How does a small helical protein hold on to a surface crowded with arginine and lysine? Those side chains are flexible and well solvated, so a partner has to offer them something in exchange for the water it displaces. Our site, which mixes them with polar and aromatic groups, lies on a uracil-DNA glycosylase-like domain-containing protein from Gammaproteobacteria.

Here is the target: MVGVGGSNPLVPTRFRRRACRSNYCDKPFFVFASPVSQSVEYAFLKHEYGCMHNADYLGATSPTLILYLPHRPNEMTLDVAALLAANSNHWRKIVTLLAKVACPVESDWRHFRDEVLFRETALCFMPELVQAPCWHWIGGKENLSRFTSLQHNAQHLQAVPGVAIDPQKRLLLTPYPDYRQLSNALVERVRGSLEELRFYHRNDV

And here is the starting minibinder, 75 residues long: QMSPEEFVEMLMESLGLDTSSPARRARYMRAGMRALEEIEREGRPVSRKEMEQRVDDALMAIDDANDAADDAAAQ

Computed backbone of the complex, before any changes:
Amino acid sequence: MVGVGGSNPLVPTRFRRRACRSNYCDKPFFVFASPVSQSVEYAFLKHEYGCMHNADYLGATSPTLILYLPHRPNEMTLDVAALLAANSNHWRKIVTLLAKVACPVESDWRHFRDEVLFRETALCFMPELVQAPCWHWIGGKENLSRFTSLQHNAQHLQAVPGVAIDPQKRLLLTPYPDYRQLSNALVERVRGSLEELRFYHRNDV
Amino acid sequence: QMSPEEFVEMLMESLGLDTSSPARRARYMRAGMRALEEIEREGRPVSRKEMEQRVDDALMAIDDANDAADDAAAQ
């Protein structure tokens, strides 16, 4: 299970791996056999799990947070700069807000967005929760209605319209990610709640 | 000790607004400065937090207009 060197140990996920590997992975940075890379293991895993040919999923295969959205971006890619170049300003807001919520050090969110985002977080476009031990963020009231089998006990944050948390299911419900709906003040409230629930204390215990 | 322009610039950066275009940057700056001028004209005490919120609201209104323009161009 530690050894990604096994010939066939694929992570059991709900998205298709095989078709993704043949169509999207023409940029094989094969760092598993590349001794100069400090993150050989990470690069290998990203290559295997970041291929999104039939893409309902974009990002880490073991994320800390998955943001669920109803629509896919153009030109799905793990390269945030390329993703933003191919998409409208709506997507800049999405990745910015994902980074602001997910980044362990609040002031470092710009670096997190640009360099770390899809190594630690993921986007999912299926209307059901991925079976993963992580937090799940469903953005948008209409998007939430697509999750027809989801049962939850999310409680609204005091005096915060449209934001609710279910700690047992590690579920965060918000309006669709947009600066007007998720102001910096609201993001601070969300981060405070996640801090109390130990979201940012992932490395020690 | 921060100038009004520096204050607005700080908030544009805090929101993560796309200021790579000089014209977009100028529109954001004008909106934020107008919000500060309105606060000054009211003459009542305003906390830093309220000042930040009012400037943020003005900046976000411009960003919404940019989104609407982008959506129209995509037709």

All structures and binding effects here are computed, and would need experiments to confirm them. The binder meets the target through its first helix, the loop that follows, and its third helix. We compare each mutant with the parent sequence, meaning the best design up to that point.

## Methionine at 14

We begin in the binder's first helix with S14->M, which ranks worse than the parent sequence. Serine hydrogen-bonds to target N184 and makes a backbone hydrogen bond with target K100. The mutant cannot be placed reliably on the target, so crowding by the longer side chain is only a guess. Serine stays.

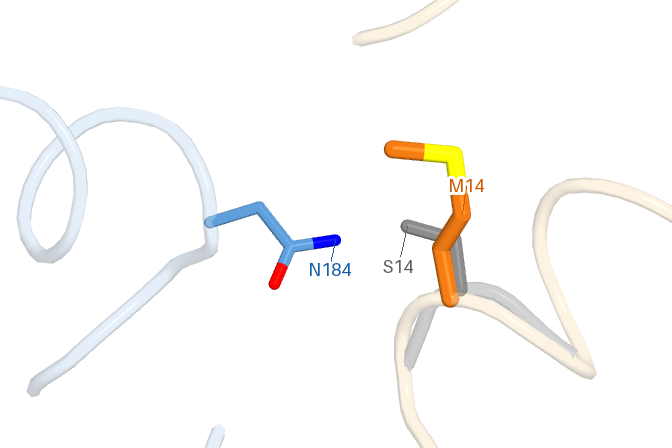
S14->M is overlaid on the earlier pose near target N184, with the old side chain gray, the new one orange and target residues blue. Each close-up shows one of several predicted models, with close polar atoms joined by dashes; the text follows the consensus of the predictions, so the two can differ.

## Aspartate at 16

G16->D, in the binder's loop, is predicted to bind more tightly. Glycine offers only backbone hydrogen bonds, to target R92 and Y179. Aspartate keeps the first, rests against target W109, and forms salt bridges with target R92, R110 and R113. Pairing with this arginine cluster plausibly outweighs losing the Y179 bond and binder D18's contact with R92. D16 joins the parent sequence.

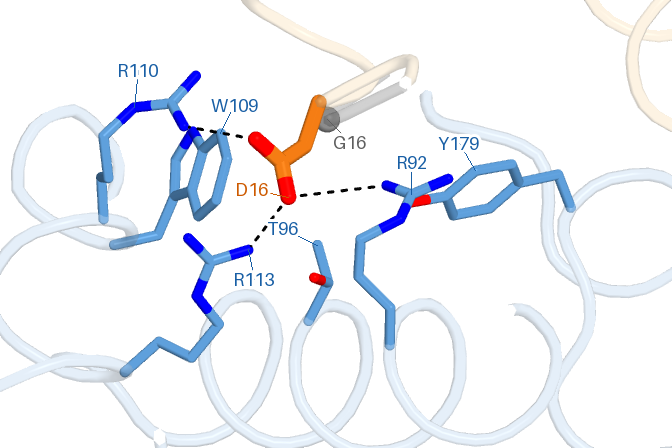
G16->D is shown among target R92, W109, R110, R113 and Y179.

## Histidine at 67

Over in the third helix, D67->H ranks far worse. The aspartate hydrogen-bonds to target N89, lies against H90 and pairs with the charge of K93. The mutant yields no trustworthy bound arrangement, but a bulky, mostly neutral ring seems a poor substitute for that carboxylate.

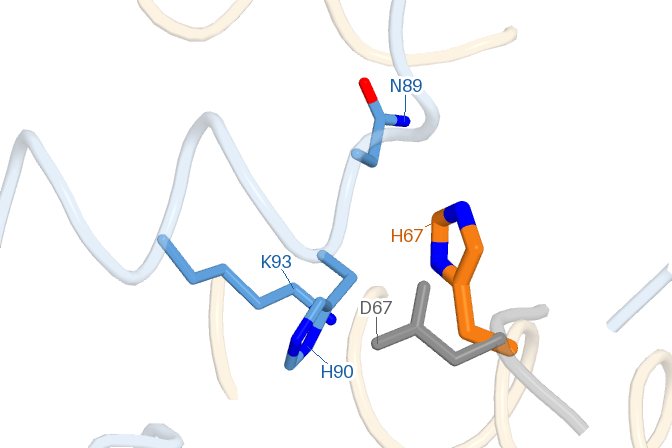
D67->H appears beside target N89, H90 and K93.

## Asparagine at 67

D67->N is computed to be unfavorable. Asparagine still hydrogen-bonds to target N89 and now leans on it, but the K93 salt bridge and H90 contact disappear. Elsewhere, binder M60 gains contact with target K93, while binder L15 loses its backbone bond to target Y179. Since the side chain's shape hardly changes, the missing charge is the likely cause.

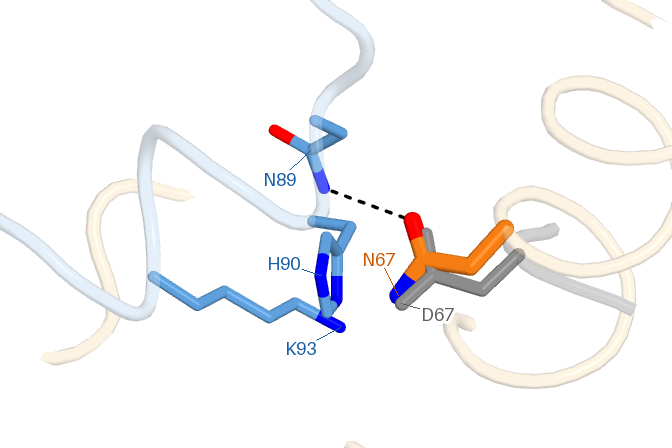
D67->N is drawn with target N89, H90 and K93.

## Threonine at 16

Back in the loop, D16->T is predicted to bind much more weakly. We have no dependable model of its contacts. Threonine cannot replace the salt bridges to target R92, R110 and R113, and its branching next to the backbone may also strain the loop.

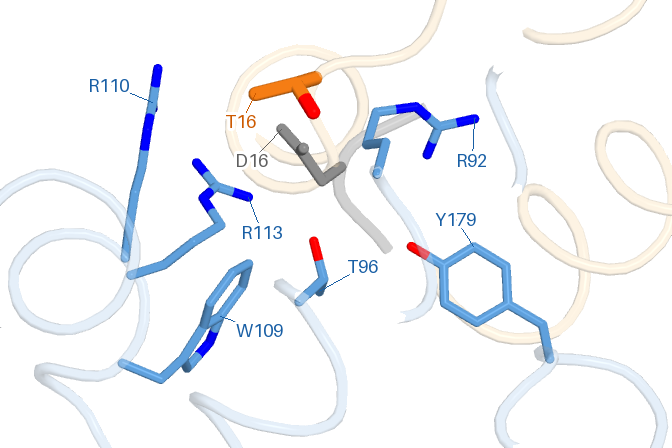
Target R92, W109, R110 and R113 surround the D16->T change.

## Isoleucine at 60

M60->I, in the third helix, ranks far better. In the current parent, methionine lies against target Y179; isoleucine touches both Y179 and R180. Nearby, binder D63 gains a salt bridge to target R92, and binder D67 settles against target N89. A compact, less flexible hydrophobic group may fit the tyrosine ring and arginine stem better, helping seat the helix. We carry I60 forward alongside D16.

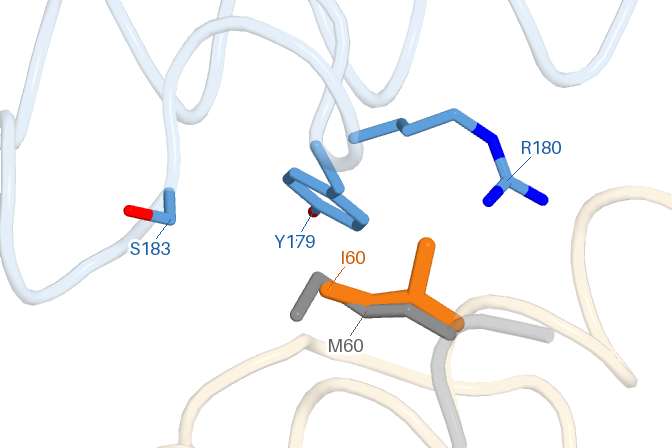
M60->I is shown with target Y179, R180 and S183.

## Aspartate at 13

E13->D, in the first helix, ranks about level with the parent sequence. The shorter acid keeps the backbone hydrogen bond to target R110 and adds a salt bridge with it. The contacts do not explain why this brings no gain, though R110 already has a partner in binder D16. We keep E13.

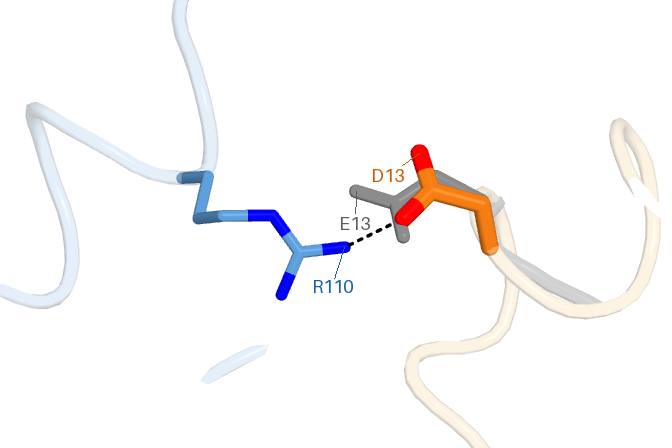
E13->D appears beside target R110, with the old binder overlaid on the new pose.

## Lysine at 53

Q53->K is computed to be roughly neutral. This third-helix glutamine only grazes target S183 and A185, and lysine finds no lasting partner. There seems to be little at stake at this edge of the interface, and Q53 remains.

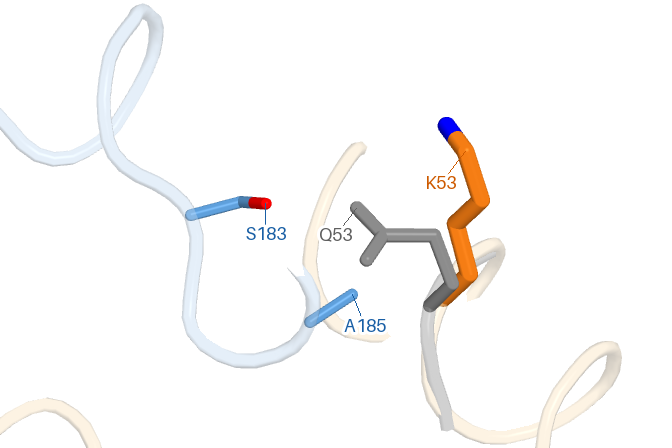
Q53->K is drawn near target S183 and A185.

## Threonine at 14

With S14->T, predicted binding is weaker. Both residues make the backbone hydrogen bond to target K100, so the contacts leave the loss unexplained. The extra methyl group may be awkward here, or the branched side chain may suit the helix less well.

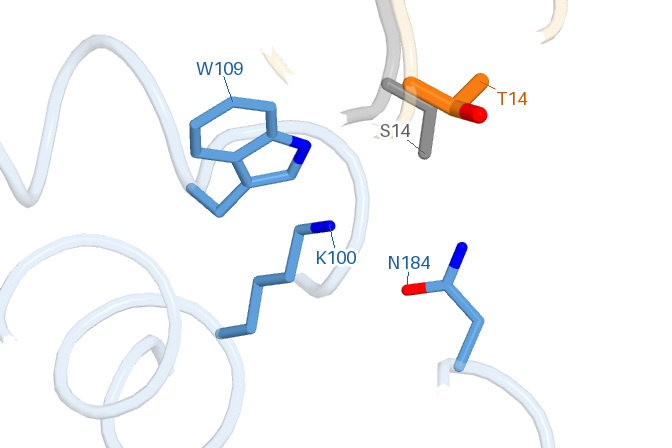
S14->T is shown with target K100, W109 and N184.

## Proline at 64

D64->P is computed to be strongly unfavorable. The aspartate forms salt bridges with target K93 and R180, whereas the mutant's placement is uncertain. Proline removes the charge and lacks the backbone NH that a helix uses for hydrogen bonding. Either could hurt the third helix's grip, and this change cannot separate them.

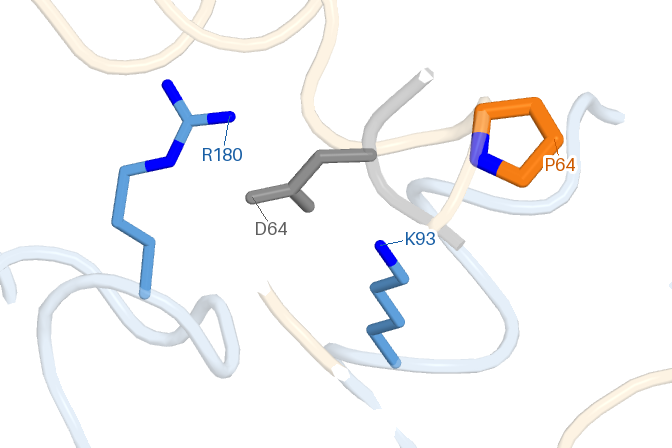
D64->P appears next to target K93 and R180.

## Serine at 67

The D67->S mutant ranks worse. Serine preserves the hydrogen bond to target N89 but gives up the salt bridge to K93 and the close fit against N89 and H90. Binder I60 also loses touch with target R180, and binder D71 loses its hydrogen bond to target H90. Bonding to N89 is apparently not enough.

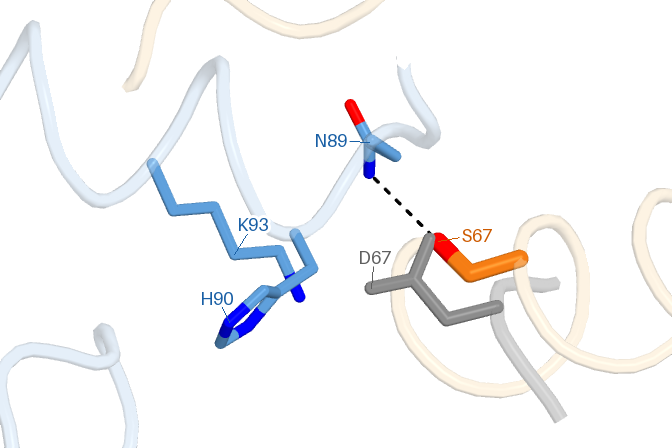
D67->S is shown alongside target N89, H90 and K93.

## Glycine at 16

D16->G, restoring the original loop residue, is predicted to bind more weakly. The backbone bond to target R92 survives, but the arginine salt bridges vanish. Binder L15 trades its backbone bond to target R92 for one to K100 and stops nestling against Y179, while binder L17 and D18 pick up target Y179 and R92, respectively. Binder K49 also loses its salt bridge to target E188. The aspartate thus appears to matter even with I60 present.

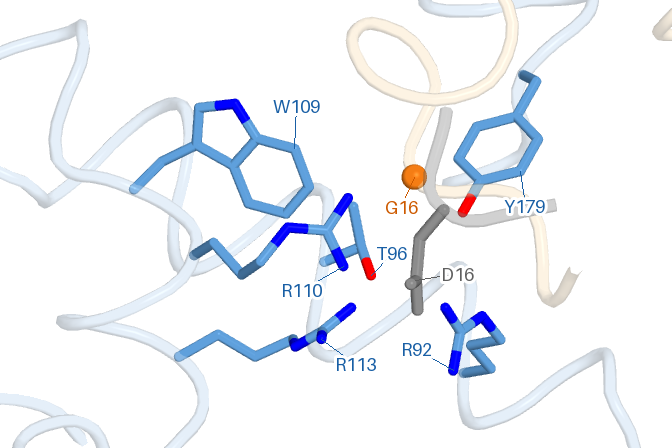
D16->G is drawn among target R92, R110, R113 and Y179.

## Tyrosine at 67

D67->Y ranks worse than the parent sequence. Tyrosine rests against target N89 without the aspartate's hydrogen bond, H90 contact or K93 salt bridge. Binder D71 loses its bond to target H90, although binder S14 gains one to target K100. An aromatic surface does not seem to replace the polar network.

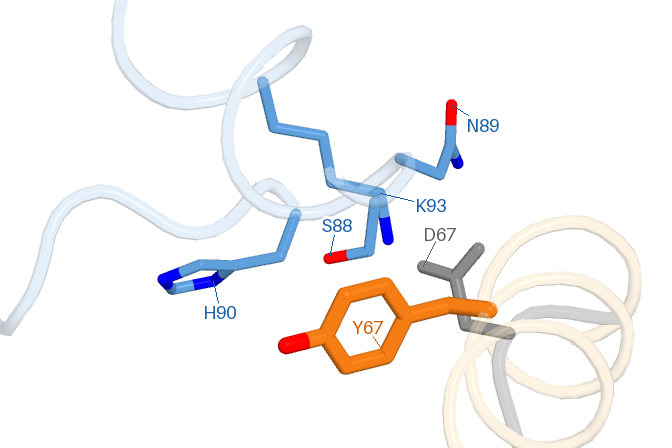
D67->Y appears with target S88, N89, H90 and K93.

## Arginine at 63

For D63->R, in the third helix, predicted binding is far weaker. Aspartate hydrogen-bonds to target N89 and forms salt bridges with target R92 and K93. No convincing complex emerges for the mutant, but placing a large cation beside these basic residues probably turns attraction into repulsion.

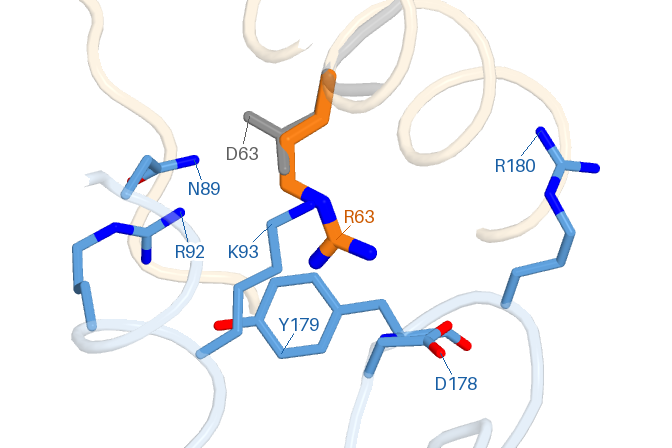
D63->R is overlaid on the earlier pose near target N89, R92, K93 and R180.

## Methionine at 67

D67->M is computed to be highly unfavorable. Methionine touches the same target residues, N89, H90 and K93, yet makes neither the hydrogen bond nor the salt bridge, and binder D71 loses its bond to H90. Filling the space appears insufficient, though the contacts do not explain why methionine costs more than tyrosine.

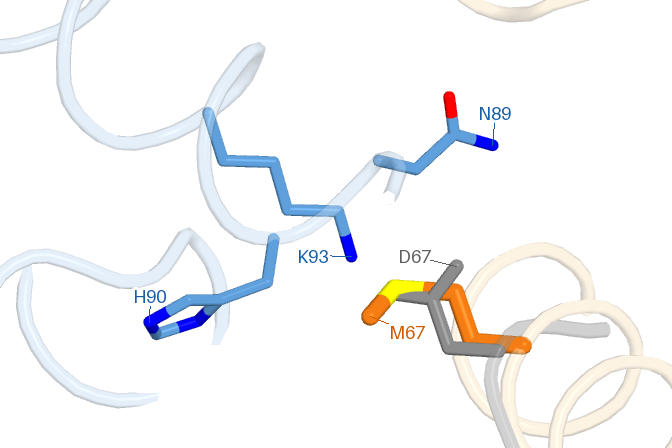
Target N89, H90 and K93 are drawn around D67->M.

## Valine at 14

S14->V ranks worse. The backbone hydrogen bond to target K100 persists, while binder D63 loses its salt bridge to target R92. How that distant loss arises is unclear. Methionine, threonine and valine are all larger than serine, so limited room is a reasonable inference.

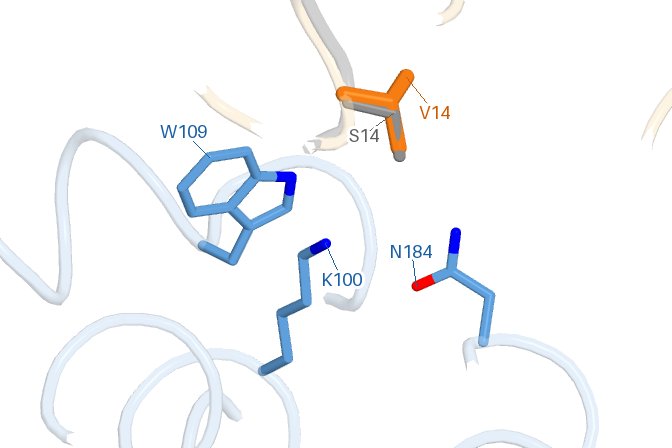
S14->V is shown near target K100, W109 and N184.

## What the target asks of a binder

The best design overall carries G16->D/M60->I and ranks far better than the starting minibinder.

Its sequence is: QMSPEEFVEMLMESLDLDTSSPARRARYMRAGMRALEEIEREGRPVSRKEMEQRVDDALIAIDDANDAADDAAAQ

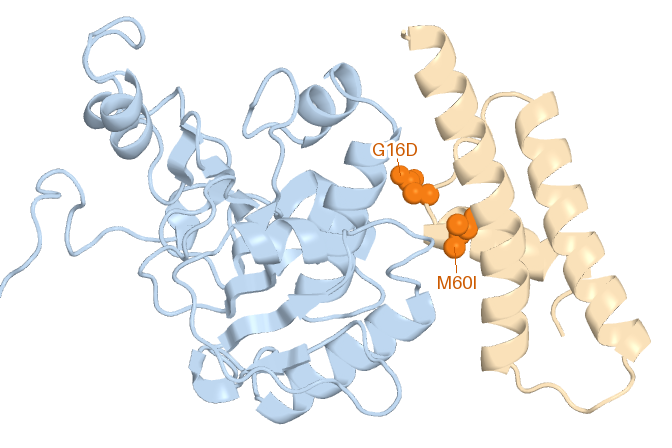
The final complex shows the target in pale blue and the binder in pale orange, with the G16->D/M60->I side chains as orange spheres.

The predictions favor acids placed directly against the target's basic groups. In the loop, binder D16 engages target R92, R110 and R113. Along the third helix, binder D63, D64 and D67 converge on target K93, with D63 also reaching R92 and D64 reaching R180. Position 67 prefers aspartate to every alternative tried, probably because it combines charge with a hydrogen bond to target N89. Beside this charged network, position 60 favors isoleucine over methionine against target Y179 and R180.

Binder residues 13 to 15 contribute backbone hydrogen bonds, with a small serine preferred at 14. Binder K49, D56 and D71 complete the modelled interface at target E188, N184 and H90, respectively, though their preferences are untested. Either acid serves at 13, and either glutamine or lysine at 53. The predictions argue against enlarging 14, removing the charge at 16 or 67, reversing it at 63, or putting proline into the helix at 64.